User: The site on this target, a four helix bundle protein from Roseibacillus, mixes greasy side chains with charged and polar ones. How does a binder cover the former without stranding the latter away from water?

The target sequence: MAKGTQYELQERTYQFAVSVRRVLSEEDLPPVCWEDSKQLLRSSGSVGANYIEANDSLSQRDKIYRMRVARKEASESRHWARLLSQTLPASLRDEMATIEDEADQLARILTTIVKKLPPAE

The starting 67-residue minibinder: NPGESRAERAVDLLRIFWQDPSKDTARAILPQLERLLAASDGSSDDDANDDTIVRIVRDQVLGKLAQ

Backbone model:
Amino acid sequence: MAKGTQYELQERTYQFAVSVRRVLSEEDLPPVCWEDSKQLLRSSGSVGANYIEANDSLSQRDKIYRMRVARKEASESRHWARLLSQTLPASLRDEMATIEDEADQLARILTTIVKKLPPAE
Amino acid sequence: NPGESRAERAVDLLRIFWQDPSKDTARAILPQLERLLAASDGSSDDDANDDTIVRIVRDQVLGKLAQ
Repeated sequence: MAKGTQYELQERTYQFAVSVRRVLSEEDLPPVCWEDSKQLLRSSGSVGANYIEANDSLSQRDKIYRMRVARKEASESRHWARLLSQTLPASLRDEMATIEDEADQLARILTTIVKKLPPAE
Repeated sequence: NPGESRAERAVDLLRIFWQDPSKDTARAILPQLERLLAASDGSSDDDANDDTIVRIVRDQVLGKLAQ
């Protein structure tokens, strides 16, 4: 199979979600982190899920909508990761900062794409 | 459009593809996407970002052709 033709962004968003789950499962988390961690788990999984739906959707309107949701979820993931990078146990903070950076990069990529797309109708 | 980045041109092609996501449309626009990748000079952060966007759009088009 040709490399780079297997939906690079789909794989990248999948690996992003995996990295979130790996970091958050490395040790018990203090109670202050519990809600933010739940939110990051949901949002990080949703980036790729909505990108998959954009790829599979049959209408342009649904494709555009799903891309905008993927962007929103990437931005939200950056927010939760940024909070967690300040509140997680010190042992996990560098890894969470890496997650925040990837969420930011995904959000920037998706923002560039959606800015040129027409409003969903 | 004069002044459009390679990323902006790629997203314009994505809009066209998504309006009619057929194999025929994919075949018509794939060469344009490949020319956008070939036009990369590889020398700046903006150019690397544009490459990423062009590849994302090309993946959409190649995905249809693989069906």

Model: Comparing edited binders with the incumbent, the best design so far, offers clues. Every structure and outcome here is computed, not measured.

Initially, the binder's first helix lays Val11, Arg15 and Trp18 across a target surface including Ile64, Met67, Ile113 and Leu117. Its third helix sets Thr52, Ile53 and Ile56 against target Leu9, Ile109, Thr112 and Ile113.

User: Does changing binder tryptophan 18 to proline, isoleucine 56 to methionine and lysine 64 to aspartate strengthen, weaken or preserve binding?

Model: It weakens it greatly, by this estimate, leaving no reliable pose. Trp18 covers target Gln60, Lys63, Ile64, Met67 and Leu117, while Ile56 meets Leu9 and Ile113. Proline removes the broad ring and may disrupt the helix, though the edits cannot be separated.

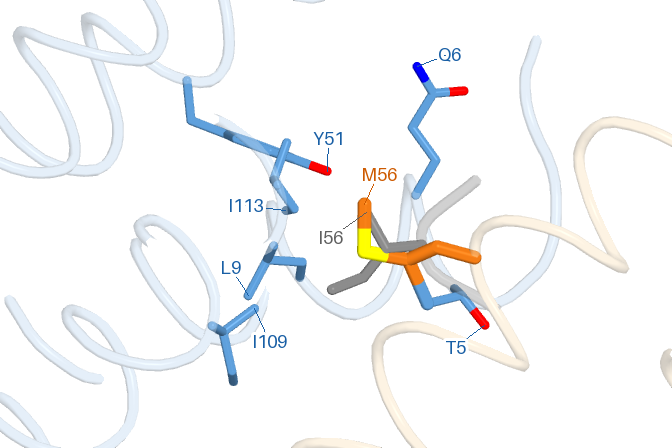
Isoleucine 56 to methionine near target Leu9 and Ile113, with the old side chain gray, the new orange and target residues blue. Here and below, any dashes link polar atoms that lie close in one sampled model; the discussion ignores those that don't recur across predictions.

User: After arginine 15 to methionine, tryptophan 18 to phenylalanine and glutamine 19 to proline, does the binder attach better?

Model: No, it is predicted to attach far less well, with no dependable pose. Arg15's contacts with target Leu117 and Pro118 are at stake alongside Trp18's. The smaller ring or a proline in the helix could be responsible.

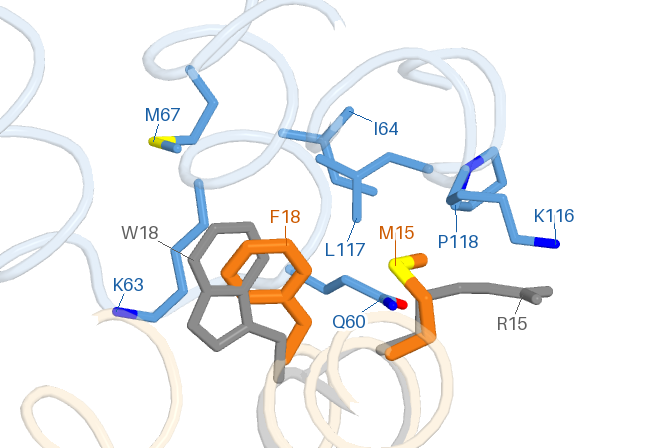
Tryptophan 18 to phenylalanine and arginine 15 to methionine, overlaid on the earlier pose near target Met67 and Leu117.

User: With glutamate 8 to tyrosine and aspartate 59 to glutamate, does it still hold on as well?

Model: No, the modelled hold is weaker. Tyr8 keeps target Lys116 and adds Thr112, while Glu59 gains hydrogen bonds to target Tyr51 and Tyr7's backbone. These gains don't explain the decline, though removing an acid beside Lys116 might.

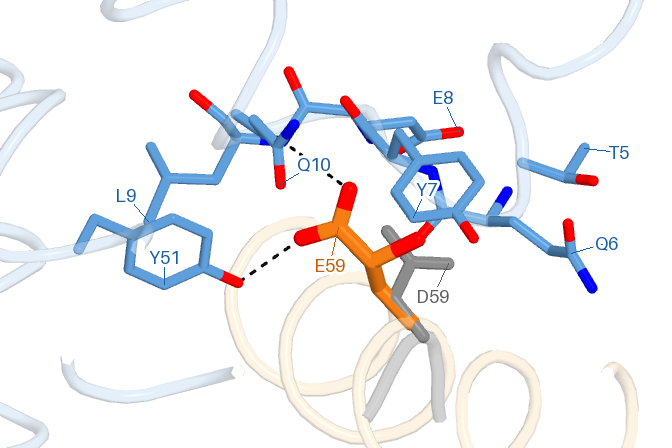
Aspartate 59 to glutamate near target Tyr7, Glu8 and Tyr51.

User: Is the variant with arginine 15 to leucine, asparagine 49 to phenylalanine and threonine 52 to isoleucine worse than the incumbent?

Model: No, it is predicted to bind better, and becomes the incumbent. Where Asn49 had no steady partner, Phe49 lies against target Arg108, Ile109 and Thr112. Ile52 keeps Ile109 and adds Tyr7, and Leu15 stays on Leu117. Burying more nonpolar surface plausibly helps, but the three edits share the credit.

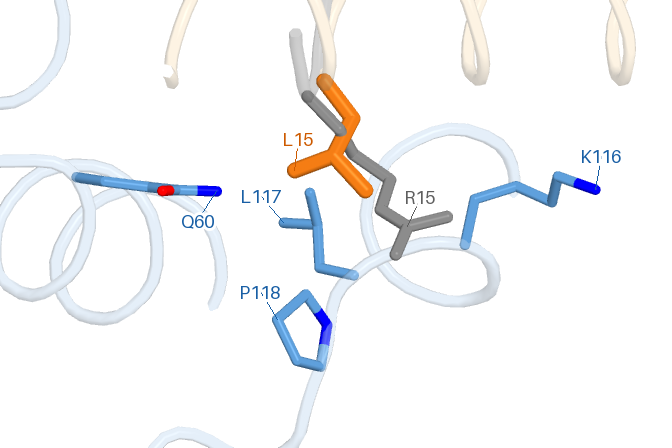
Arginine 15 to leucine near target Leu117 and Pro118.

User: Would you expect glutamate 8 to arginine and aspartate 12 to glutamine to loosen the hold?

Model: Yes, the predicted hold loosens. Arg8 still touches target Lys116, but the salt bridges to that lysine from binder Asp12 and Glu4 both vanish. Its positive charge probably prefers acidic neighbours.

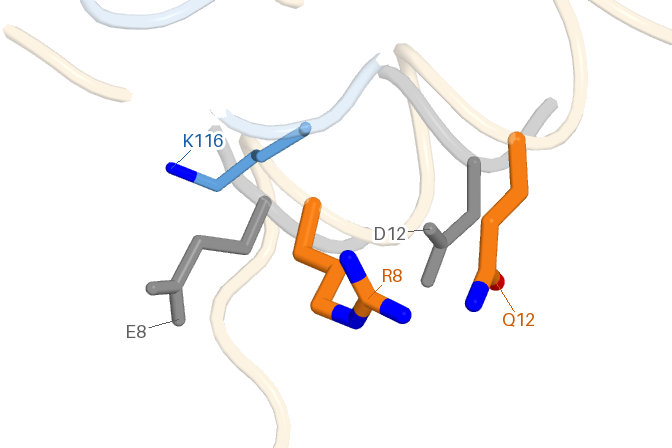
Glutamate 8 to arginine and aspartate 12 to glutamine beside target Lys116.

User: Predict how tryptophan 18 to isoleucine, glutamine 19 to asparagine and glutamine 60 to tyrosine affect complex formation.

Model: It is predicted to be strongly disfavoured. Ile18 only grazes target Lys63, giving up Met67 and Leu117, and Tyr60 loses the hydrogen bonds to target Tyr51 and Asn55. Isoleucine seems too short to span the ring's patch.

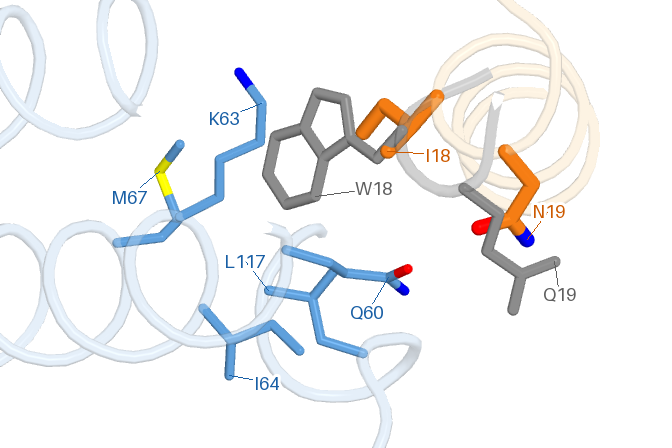
Tryptophan 18 to isoleucine and glutamine 19 to asparagine near target Lys63, Met67 and Leu117.

User: What is your estimate for tryptophan 18 to leucine, glutamine 19 to alanine and phenylalanine 49 to aspartate?

Model: Binding weakens sharply, by this estimate, and no convincing pose emerges. Both helices lose an aromatic contact at once, one on target Met67 and Leu117, the other on Ile109.

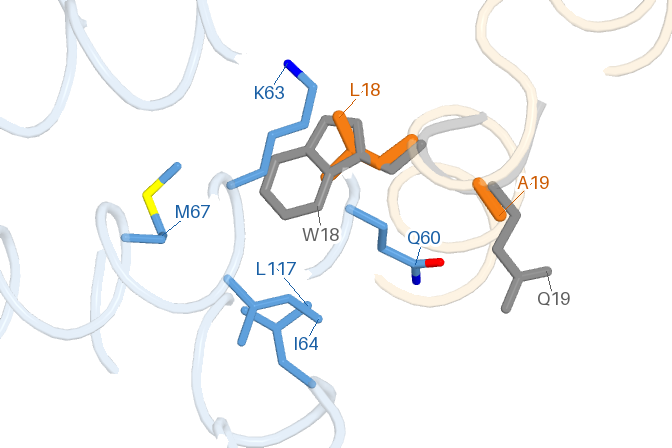
Tryptophan 18 to leucine and glutamine 19 to alanine, overlaid on the earlier pose near target Gln60 and Met67.

User: Does it attach better after leucine 14 to glutamine and isoleucine 53 to asparagine?

Model: No, far less well in the prediction, which finds no trustworthy pose. Ile53 rests on target Ile109 and Thr112, while Leu14 brushes Ile113. Amides are costly to bury, and might also unsettle the binder's own core.

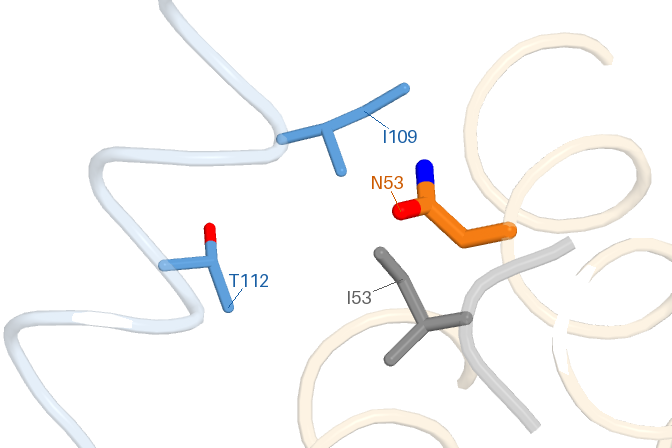
Isoleucine 53 to asparagine near target Ile109 and Thr112.

User: Does the leucine 15 to tryptophan, glutamine 60 to glutamate variant hold on as well?

Model: Yes, about as well, as modelled, so the incumbent stays. Trp15 reaches beyond target Leu117 to Gln60, Ile64 and Pro118. Binder Glu60 keeps the hydrogen bond to Tyr51 but drops Asn55. The effects may cancel, or both may be small.

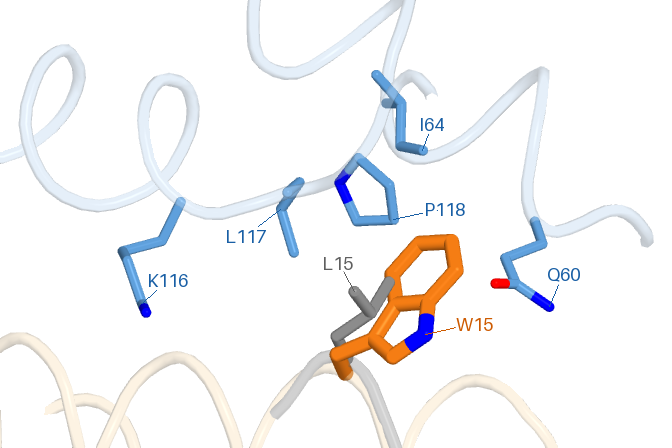
Leucine 15 to tryptophan near target Gln60, Ile64, Leu117 and Pro118.

User: Is binding worse with tryptophan 18 to methionine, arginine 55 to leucine and isoleucine 56 to valine?

Model: Yes, it is predicted to be far worse. The pose shifts: Met18 keeps target Leu117 but trades Lys63 and Met67 for Gln60 and Ile64, while binder positions 55 and 56 both leave Tyr7. The smaller side chains may fail to hold the helices in place.

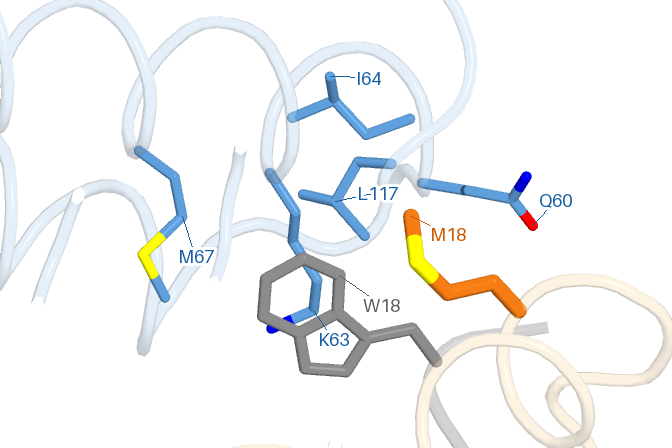
Tryptophan 18 to methionine near target Gln60, Ile64, Met67 and Leu117.

User: Would glutamate 4 to tryptophan, tryptophan 18 to valine and isoleucine 53 to asparagine loosen the hold?

Model: Yes, the computed hold loosens drastically, with no credible pose. The step removes a salt bridge to target Lys116 and nonpolar cover from Met67 and Ile109. A tryptophan in the binder's opening loop apparently cannot compensate.

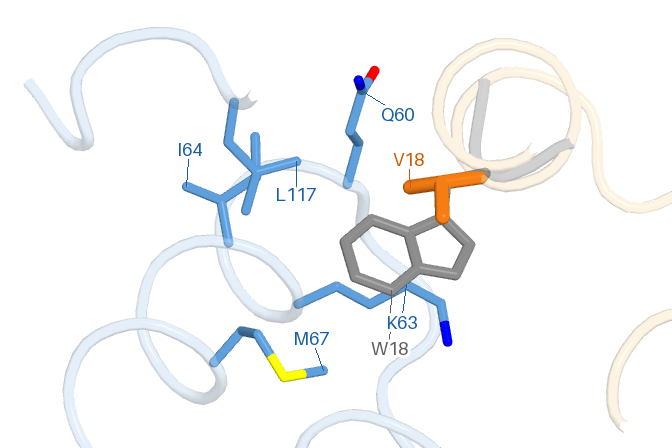
Tryptophan 18 to valine, overlaid on the earlier pose near target Met67 and Leu117.

User: Predict the outcome of isoleucine 52 to asparagine and glutamine 60 to alanine.

Model: Complex formation is predicted to be heavily disfavoured, although Trp18 remains. Asn52 leaves target Tyr7 and only skims Arg12 and Ile109, while Ala60 cannot hydrogen-bond to Tyr51 or Asn55. Either loss could matter.

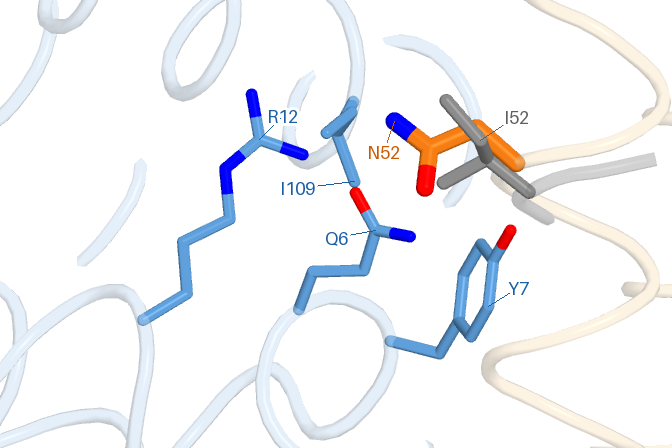
Isoleucine 52 to asparagine near target Tyr7, Arg12 and Ile109.

User: Do glutamine 19 to methionine and aspartate 59 to glutamate strengthen, weaken or preserve binding?

Model: They roughly preserve it, by this estimate, and are not kept. Met19 hardly reaches target Gln60, and Glu59 touches Tyr7 but remains near the like charge of target Glu8. This tolerance hints that Tyr8 caused the earlier decline, though the background differs.

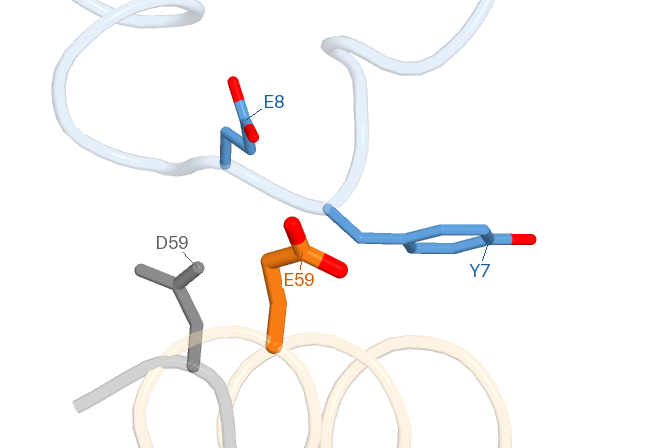
Aspartate 59 to glutamate beside target Tyr7 and Glu8.

User: After aspartate 24 to glutamate and glutamine 60 to aspartate, does it attach better?

Model: Yes, it is predicted to attach better, and becomes the incumbent. Position 24, in the second helix, has no steady target contact either way, and Asp60 gives up the hydrogen bonds to Tyr51 and Asn55. However, binder Arg55 regains a salt bridge with target Glu8, and Asp59 bonds to that residue's backbone. The shorter side chain may let the third helix settle differently, though neither edit is isolated.

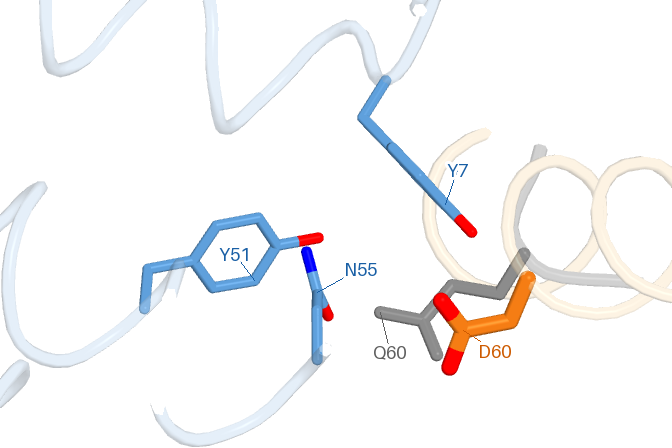
Glutamine 60 to aspartate near target Tyr7, Tyr51 and Asn55.

User: With arginine 9 to glutamine, phenylalanine 17 to leucine and isoleucine 53 to valine, does it hold on as well?

Model: No, the modelled hold is much weaker. Val53, one carbon smaller, loses target Ile109 and Thr112. Binder positions 9 and 17 have no steady target partners, but might support the fold.

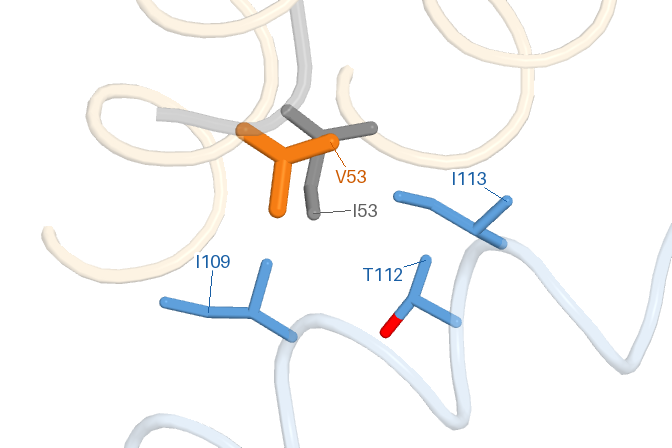
Isoleucine 53 to valine near target Ile109, Thr112 and Ile113.

User: Is the variant with leucine 15 to isoleucine, isoleucine 53 to threonine and isoleucine 56 to serine worse?

Model: Yes, predicted binding is worse, and the pose moves. Ile15 adds target Lys116, but Thr53 loses Thr112, and Ser56 exchanges Ile113 for hydrogen bonds to Arg12 and Tyr7's backbone. Those bonds seem not to repay the lost packing and binder Arg55's broken salt bridge.

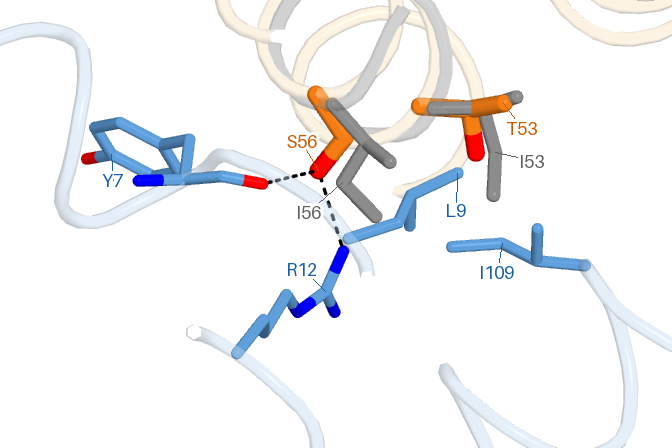
Isoleucine 56 to serine and isoleucine 53 to threonine near target Tyr7, Leu9, Arg12 and Ile109, with the old binder overlaid on the new pose.

User: Would isoleucine 53 to valine and aspartate 59 to alanine loosen the hold?

Model: Yes, it is expected to loosen. Val53 only brushes target Ile109. Ala59 removes the repulsion with target Glu8, but also the backbone hydrogen bond and the Tyr7 contact. Valine again looks too small, although it is never tested alone.

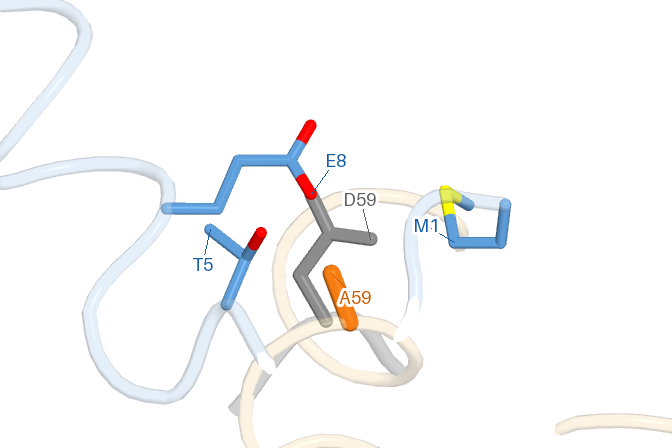
Aspartate 59 to alanine near target Glu8, with the old binder overlaid on the new pose.

User: Predict the effect of phenylalanine 49 to aspartate, arginine 55 to lysine and aspartate 60 to phenylalanine.

Model: Complex formation is predicted to be strongly disfavoured. Asp49 pairs with target Arg108 but abandons Ile109 and Thr112, and Lys55 loses target Glu8. Phe60 reaches Tyr51, Asn55 and Met67, apparently without making up the difference.

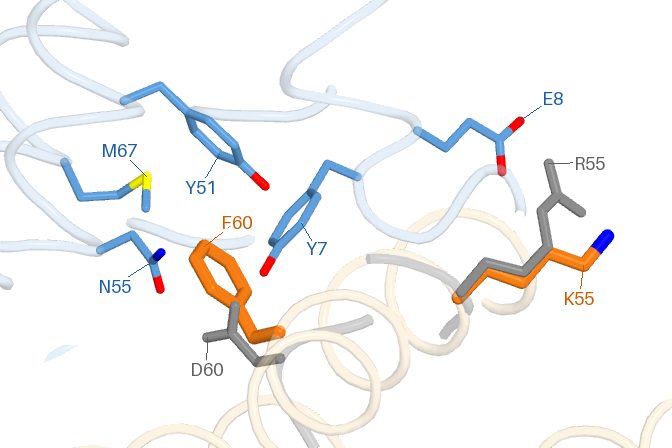
Aspartate 60 to phenylalanine and arginine 55 to lysine near target Glu8, Tyr51, Asn55 and Met67.

User: Which design is best overall?

Model: The one carrying Leu15, Glu24, Phe49, Ile52 and Asp60. It is predicted to bind far better than the start, with a confidently modelled interface.

Its sequence: NPGESRAERAVDLLLIFWQDPSKETARAILPQLERLLAASDGSSDDDAFDDIIVRIVRDDVLGKLAQ

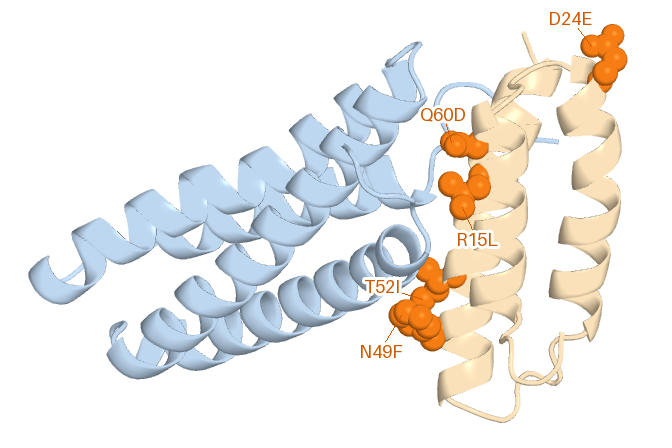
The final complex, with the target pale blue, the binder pale orange and side chains differing from the start as orange spheres.

User: What does this target want from a binder?

Model: The predictions favour large nonpolar side chains on both contacting helices. Binder Trp18 spans target Lys63, Ile64, Met67 and Leu117, supported by Val11 on Ile113 and Leu15 on Leu117, where tryptophan also seems tolerated. Binder Phe49, Ile52 and Ile53 surround target Ile109, and Ile56 covers Leu9 and Ile113.

Around these, they favour binder acids at 4, 8 and 12 facing target Lys116, Arg55 paired with target Glu8, an acid at 59 near that residue's backbone, and perhaps a short aspartate at 60.

They argue against replacing Trp18, shrinking the third helix's nonpolar side chains or making them polar, adding positive charge beside target Lys116, and putting proline in the first helix. Because every step combines edits, each single-position preference remains an inference.